# Antibody Fv variants against a YHS domain protein

The target is a YHS domain protein from Alphaproteobacteria: MDARRMDMLLTRRVLIASGAAALLARPVMADEPRWYQNRAYAADGADVVAYFGLEPGANGVAGSDKFVTEWNGAKWRFSSAENQAAFEANPQKYAPAFGGYCAWAVSQGYTAHGDKDAWTVHQGRLYPNYNKSVRQRWLGDVPGNVSKGEANWPTVLGG

The starting Fv, numbered sequentially along each chain, is: VH: EVQLVQSGAEVKKPGESLKISCKGSGYILKGILIGWVRQMPGKGLEWMGIIDLSDGDTRYSPSFQGQVTISADKSITTAYLQWSSLKASDTAMYYCARRRGEPFPLPYQLWGQGTLVTVSS VL: DIVMTQTPLSSPVTLGQPASISCRSSQSLVNRDGITLLSWLQQRPGQPPRLLIYEAFYQHNGVPDRFSGSGAGTDFTLKISRVEAEDVGVYYCMQLLKDPSTFGGGTKVEIK

A model of the two together, with the target as the first chain:
């Protein structure tokens, strides 16, 4: 068992239960879905793979209904078959941090939508923001905001 | 789960005072604003005012300025709506609702269950 | 104060058919950052209001896809693509641009 996969959940909530899934059973705390979704697609309908080849500041690439993958309880769409295949081979590499919610909002302890066109790839992770103005605010202290966001995630989904 | 829990229904006579409450249950993150909304029987929604739980800053709709007092006790994450002298026309359902005002204008996403106030002689 | 005008006052709808609700504001609801500060609320019989749509276009998390918002400046529309029995209630638009926040008069959706 990879300790990193378990660490975040154990530090926030402990449920004492018997049975095969007791430690992996999460309390139903969140009214918010684990993945931000807009019109039924994760990541504001963006091709999450495309970001890793874009220049900083460029708009995101909208996915197409022709290239759709269901993964981890959400639908993901892509702009090409190549990008779809790349995601399917390693979805955790491309999936956004903090469920695709605004990374700055999560750092402040709440959820807000992530905008396809307000994004940053930092140390190999995709971080969406509410809009480009909020992205500039988040960029003011990326290590600090990432750290605060990690401290609040996934607990922030409960309220 | 974060919820807003309001105090129970009230039956009052004209001229009496009343204070009703709206308590956040669970974890309430900083930057929380609580608004109050009136709904008269069979009528629509009316925004009464809002309070910032962190510093007590309060704004009123002009229609309610001087008619009610909005206050808070941040130590127990509770907002209050109070009347010094009730009128029969204050008979209504009163809702509290939560939003975050900064850094960008988030909506009222969380609503209390309502408090029915009946004022009759 | 910003006046919000809703039409129709009542929308009886056959189950499974679409419903469309209009809201007009007395001034633009777009703030200086280009954000349209209009929300749509649902109030089912005997229940508190519930957020459906914010910023005119965005579905609040957990709201079914059959609810959608559109509009520009001062003219806004809430659409229910296929009305279900649970959609019965009163729908309000609400502006958050200026205090006092103001609501439309409400639109009752009912099954005929």
């Amino acid at each position: 068992m990879d300790a990193r996969r378990m660490d975040m959940l154990l530090t926030r909530r402990v449920l004492i239960a018997s049975g095969a899934a007791a430690l992996l059973a999460r309390p139903v705390m969140a009214d918010e879905p684990r993945w931000y979704q807009n019109r039924a697609y994760a990541a504001d309908g963006a091709d999450v793979v495309a970001y890793f080849g874009l220049e900083p500041g460029a708009n995101g690439v909208a996915g197409s209904d022709k290239f759709v993958t269901e993964w981890n309880g959400a639908k993901w769409r892509f702009s090409s078959a190549e990008n779809q295949a790349a995601f399917e081979a390693n979805p955790q590499k491309y999936a956004p941090a903090f469920g695709g919610y605004c990374a700055w909002a999560v750092s402040q302890g709440y959820t807000a939508h992530g905008d396809k066109d307000a994004w940053t790839v930092h140390q190999g992770r995709l971080y969406p923001n509410y809009n480009k103005s909020v992205r500039q605010r988040w960029l003011g202290d990326v290590p600090g905001n990432v750290s605060k966001g990690e401290a609040n995630w996934p607990t922030v989904l409960g309220g | 789960e974060v919820q807003l829990v309001q105090s129970g229904a009230e039956v009052k006579k004209p001229g009496e005072s009343l204070k009703i409450s709206c308590k956040g249950s669970g974890y309430i993150l900083k930057g929380i604003l609580i608004g109050w909304v009136r709904q008269m029987p069979g009528k629509g929604l009316e925004w009464m005012g809002i309070i910032d739980l962190s510093d007590g800053d309060t704004r009123y709709s002009p229609s309610f300025q001087g008619q009610v007092t909005i206050s808070a006790d941040k130590s127990i994450t509770t907002a209050y709506l109070q009347w010094s002298s009730l009128k029969a026309s204050d008979t209504a359902m009163y809702y509290c609702a939560r939003r975050r005002g900064e850094p960008f204008p988030l909506p009222y996403q969380l609503w209390g269950q309502g408090t029915l106030v009946t004022v009759s002689s | 104060d910003i006046v919000m005008t809703q039409t129709p006052l009542s929308s009886p709808v056959t189950l499974g058919q679409p419903a469309s609700i209009s809201c007009r504001s007395s001034q633009s609801l777009v703030n200086r950052d280009g954000i349209t500060l209009l929300s749509w609320l649902q109030q089912r019989p005997g229940q508190p209001p519930r957020l459906l749509i914010y910023e005119a276009f965005y579905q609040h998390n957990g709201v079914p896809d059959r609810f959608s918002g559109s509009g520009a400046g001062t003219d806004f529309t809430l659409k229910i693509s296929r009305v279900e029995a649970e959609d019965v209630g009163v729908y309000y638009c609400m502006q958050l641009l200026k205090d006092p926040s103001t609501f439309g008069g409400g639109t009752k959706v009912e099954i005929k």

All structures and effects come from computational prediction, and none has been confirmed by experiment.

## CDR-H3 and the light-chain loops

The first mutant combines R to Y at position H:100, F to Y at H:104 and I to S at L:35 (H: and L: mark the binder's heavy and light chains; target residues have no prefix). In the starting design, our initial reference, H:R100 touches Y110, L:I35 touches Y130, and H:F104 lies among Y110, A112, Y130 and V134. The set is predicted to be tolerated, with no gain, and is not kept. In a shifted pose, H:Y100 still meets Y110 and H:Y104 retains Y130 and V134, while L:S35 disengages. New packing, including H:L106 against Y130, may offset the losses.

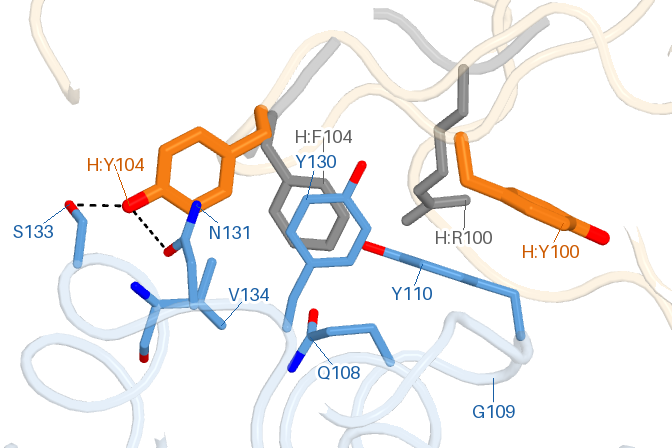
F to Y at H:104 and R to Y at H:100, with old side chains gray, new ones orange, and target residues including Y110, Y130 and V134 blue. In every panel, a dashed line is a polar contact in that particular model; some don't hold up in repeat predictions, and the text doesn't count them.

The next edit is Y to K at position L:58, where the CDR-L2 tyrosine rests against H113. It is predicted to destabilize the complex. The binder can no longer be placed reliably, perhaps because a flexible, charged lysine cannot replace a flat ring against histidine.

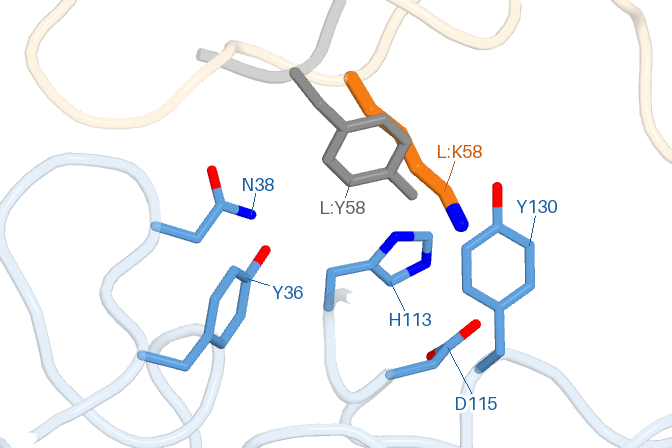
Y to K at L:58, near Y36, N38 and H113.

Further along that loop, N to S at position L:61 shortens a residue touching P33. The effect is computed to be neutral, and the reference stands. Serine only grazes P33, while H:R100 gains a hydrogen bond to the G159 backbone, possibly compensating.

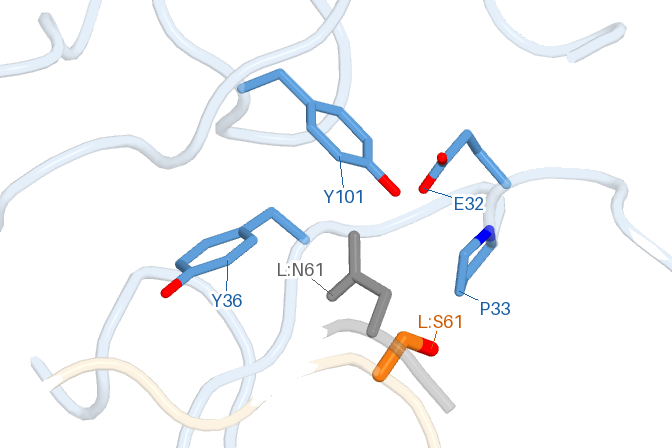
N to S at L:61, beside E32, P33 and Y36.

## Around Y110, H113 and Y130

Another mutant carries L to V at position H:29, L to F at H:106 and Y to F at L:54. The leucines contact G109 and Y110 respectively, and the framework tyrosine hydrogen-bonds to H113. The result is a predicted loss. No dependable pose emerges; phenylalanine lacks the hydroxyl for the H113 bond, but any of the edits could be responsible.

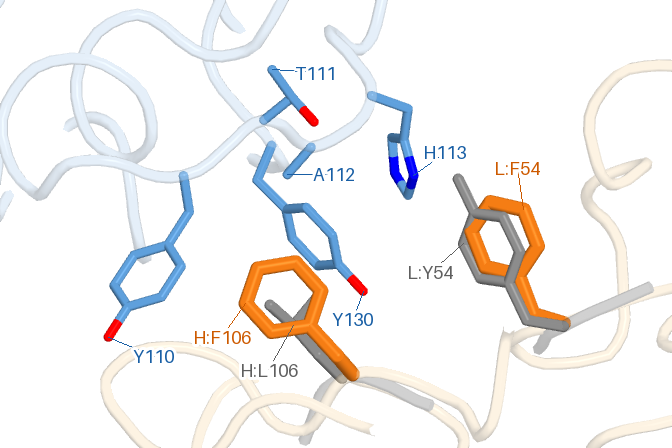
L to F at H:106 and Y to F at L:54, with Y110, H113 and Y130.

R to Y at position H:100 is now paired with E to V at L:55. The arginine lies against Y110, and the glutamate both touches and hydrogen-bonds to Y130. Together they are expected to reduce affinity. The pose is uncertain, but valine cannot form that bond, making it a plausible, unproven cause.

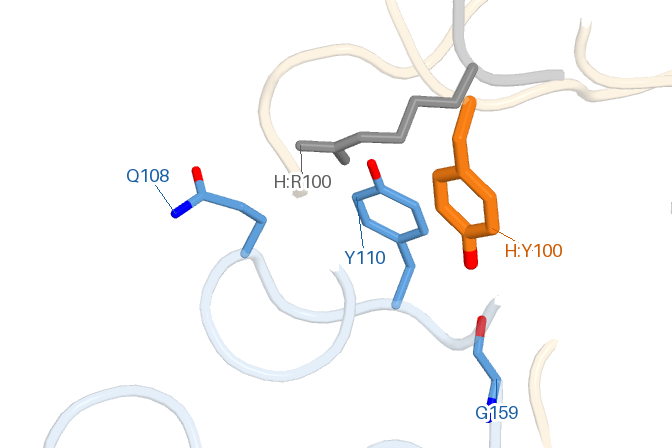
R to Y at H:100, overlaid on the reference pose near Q108, Y110 and G159.

Next come L to M at position H:29, R to K at H:98 and F to W at H:104. H:L29 meets G109, H:R98 has no lasting target contact, and H:F104 sits between Y110 and Y130. This combination is computed to be unfavorable. Tryptophan may be too bulky here, though without a trustworthy pose or separate edits the cause stays open.

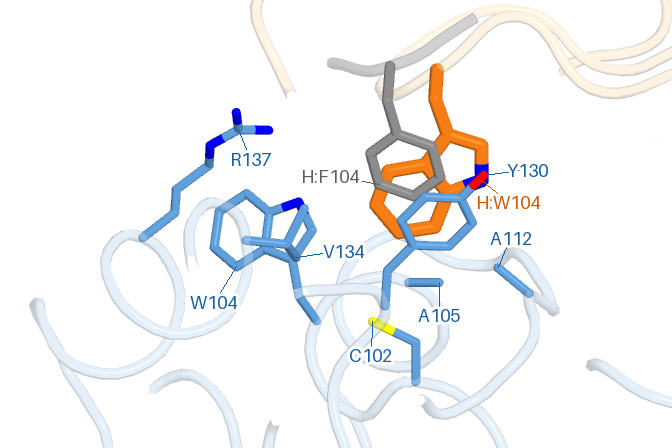
F to W at H:104, among target residues W104, A112, Y130 and V134.

The following mutant joins F to A at position H:104, L to E at H:106 and N to S at L:61. It alters side chains facing the Y130 patch, Y110 and P33 respectively. It is predicted to be damaging, so the starting design remains the reference. Its placement is unresolved; putting a charge where leucine met an aromatic ring could be costly.

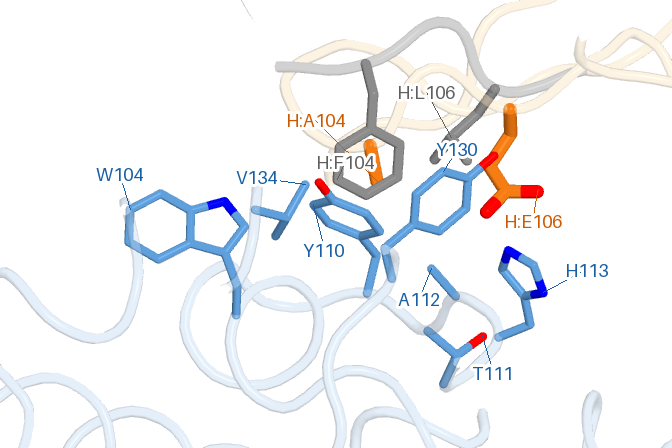
F to A at H:104 and L to E at H:106, near Y110, A112 and Y130.

F to A at position H:104 is then made alone, removing the ring that touches Y110, A112, Y130 and V134. It is predicted to stabilize the complex and becomes the reference. The pose adjusts: alanine keeps Y130, H:P103 reaches A112 and Y130, and H:E102 forms a salt bridge with R137. A small residue probably lets CDR-H3 settle better. Since neither this edit nor serine at L:61 hurts alone, glutamate at H:106 is the likeliest source of the preceding loss.

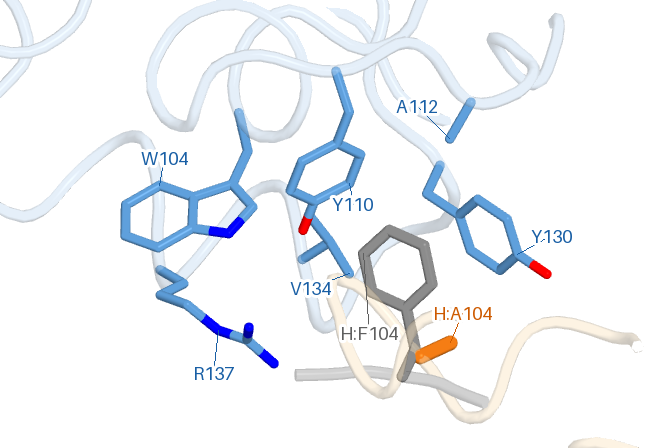
F to A at H:104, surrounded by Y110, Y130, V134 and R137.

## The light chain beside N131 and H113

On this background come K to R at position H:30, I to N at L:35 and E to D at L:55. Beforehand, H:K30 hydrogen-bonds to Q108, L:I35 just brushes N131, and L:E55 bonds to and leans against Y130. A large predicted gain makes this mutant the reference. L:N35 hydrogen-bonds to N131, L:D55 keeps only the bond to Y130, and H:R30 leaves Q108. The binder also moves, losing the R137 salt bridge while the H:P103 backbone bonds to Y110. Pairing an amide with N131 plausibly helps, although the edits cannot be credited separately.

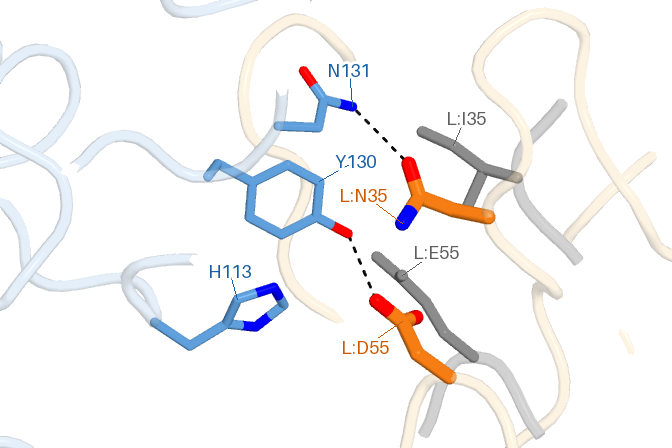
E to D at L:55 and I to N at L:35, with H113, Y130 and N131.

Y to S at position L:58 removes the ring lying against H113. Affinity is expected to fall sharply. As with lysine, no reliable pose is found, which suggests that H113 needs a broad aromatic partner.

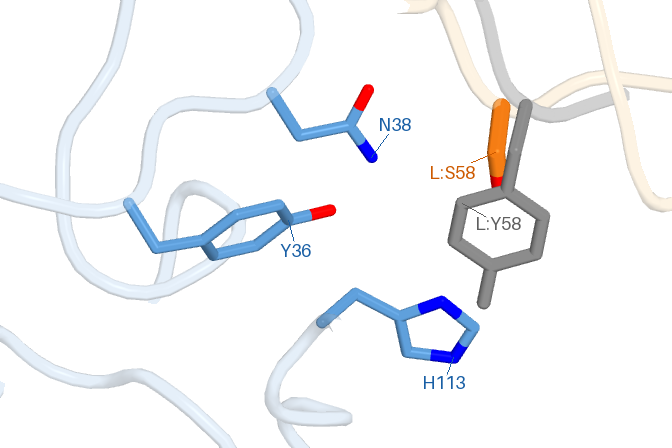
Y to S at L:58, near Y36, N38 and H113.

In CDR-L1, R to K at position L:32 changes a residue with no persistent target contact. It is predicted to be tolerated but is not carried forward. Lysine also stays clear of the target and preserves the charge, which may explain the indifference despite some contacts changing elsewhere.

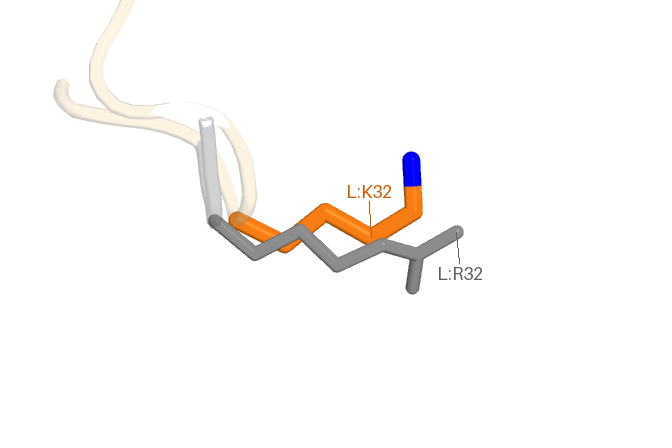
R to K at L:32, with no target residue close enough to show.

## CDR-L2 and the periphery

R to Y at position H:100 returns alongside N to L at L:61. The arginine contacts Y110, while the asparagine now touches E32 and P33 and hydrogen-bonds to the D31 backbone. The pair is computed to be strongly unfavorable. Both replacements keep their packing partners, but leucine cannot bond to D31, and the altered pose loses the H:P103 backbone bond to Y110. These missing bonds may explain the loss, with neither edit isolated.

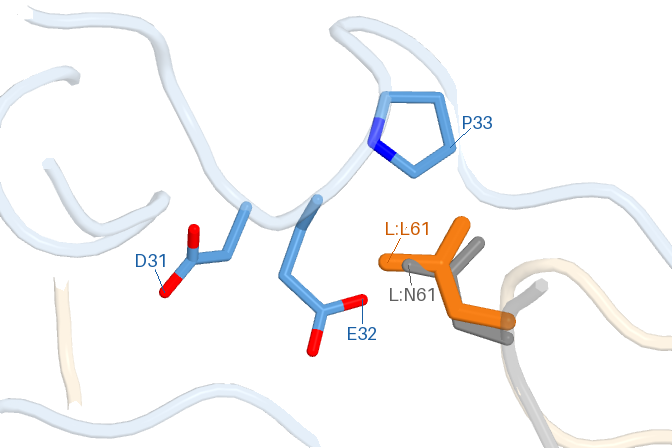
N to L at L:61, beside D31, E32 and P33.

R to K at position H:30 comes with F to D at L:57; neither old residue steadily touches the target. The mutant is predicted to be advantageous and becomes the reference. H:K30 remains unengaged, whereas L:D57 hydrogen-bonds through its backbone to R39, and L:N35 gains contact with Y130. An acid near R39 is chemically sensible, though the lysine may also contribute.

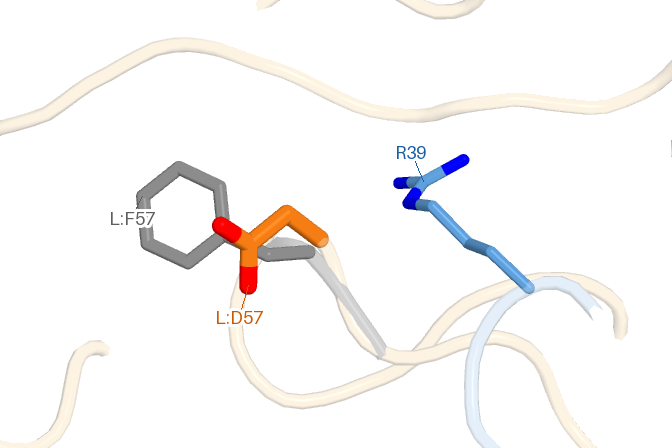
F to D at L:57 near R39, with the previous binder overlaid on the new pose.

The next mutant has L to S at position H:29 and D to N at L:33. The leucine touches G109, Y110 and G159, and the aspartate touches S133. No appreciable change is predicted, so the reference holds. Serine loses the leucine's contacts, while asparagine adds a hydrogen bond to S133. The effects may cancel, or both may be small.

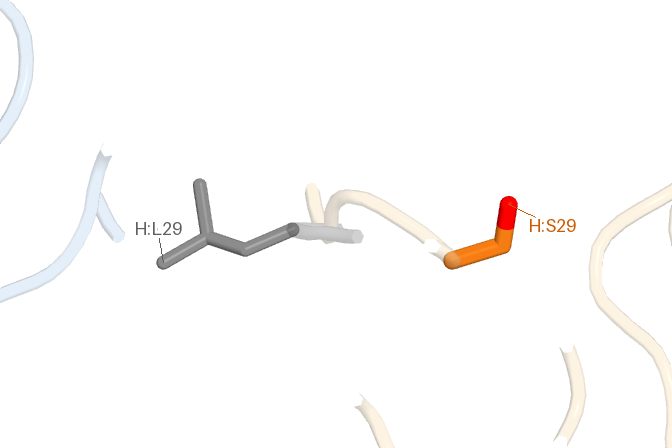
L to S at H:29, with the previous binder overlaid on the new pose and no target residue near enough to show.

D to E at position L:55 lengthens the acid that hydrogen-bonds to Y130. This edit is expected to enhance affinity and is kept. Glutamate preserves the bond and regains packing against Y130, probably through its extra methylene. The earlier large gain therefore may have come despite aspartate here.

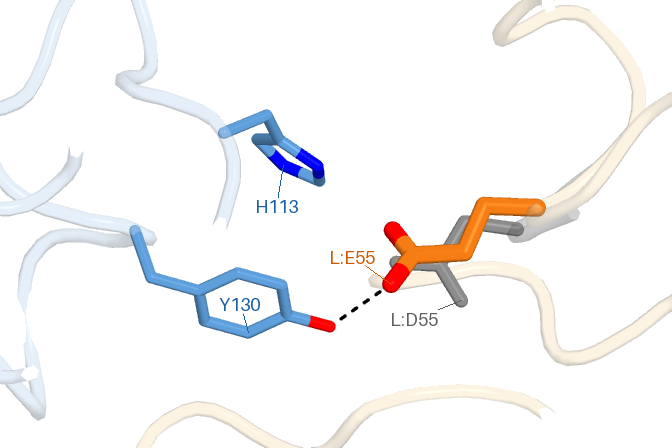
D to E at L:55, beside H113 and Y130.

## The interface as a whole

This last mutant is the best design overall: VH: EVQLVQSGAEVKKPGESLKISCKGSGYILKGILIGWVRQMPGKGLEWMGIIDLSDGDTRYSPSFQGQVTISADKSITTAYLQWSSLKASDTAMYYCARRRGEPAPLPYQLWGQGTLVTVSS VL: DIVMTQTPLSSPVTLGQPASISCRSSQSLVNRDGNTLLSWLQQRPGQPPRLLIYEADYQHNGVPDRFSGSGAGTDFTLKISRVEAEDVGVYYCMQLLKDPSTFGGGTKVEIK

Because H:30 and L:55 have reverted, its net edits are F to A at H:104, I to N at L:35 and F to D at L:57. It shows a large predicted gain over the start, with a confidently modelled interface in which L:D57 forms a salt bridge with R39.

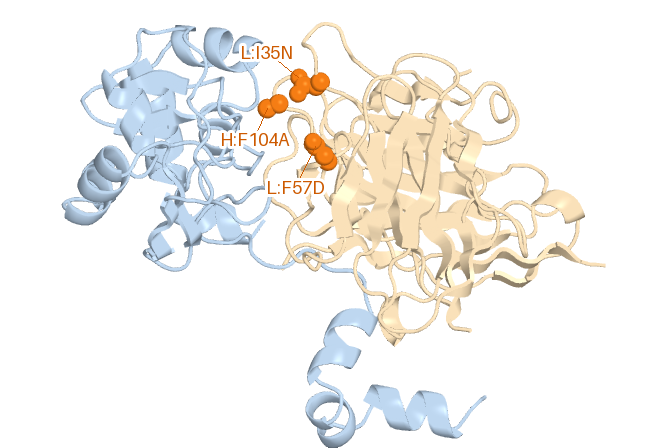
The final complex, with the target pale blue, the binder pale orange and side chains differing from the start as orange spheres.

The predictions favor a compact, nonpolar CDR-H3 tip. H:P103 meets target W104 and R137, a small H:A104 meets Y130 and V134, and both backbones hydrogen-bond to Y110, which H:R100 and H:L106 also touch. From the light chain, they favor tyrosines at L:54 and L:58 against H113, glutamate at L:55 for Y130 and, less certainly, an amide at L:35 for N131 and an acid at L:57 for R39.

They argue most clearly against replacing the L:58 ring with a small or charged residue. Combined edits also suggest avoiding tryptophan at H:104, a negative charge at H:106, and nonpolar side chains at L:55 or L:61.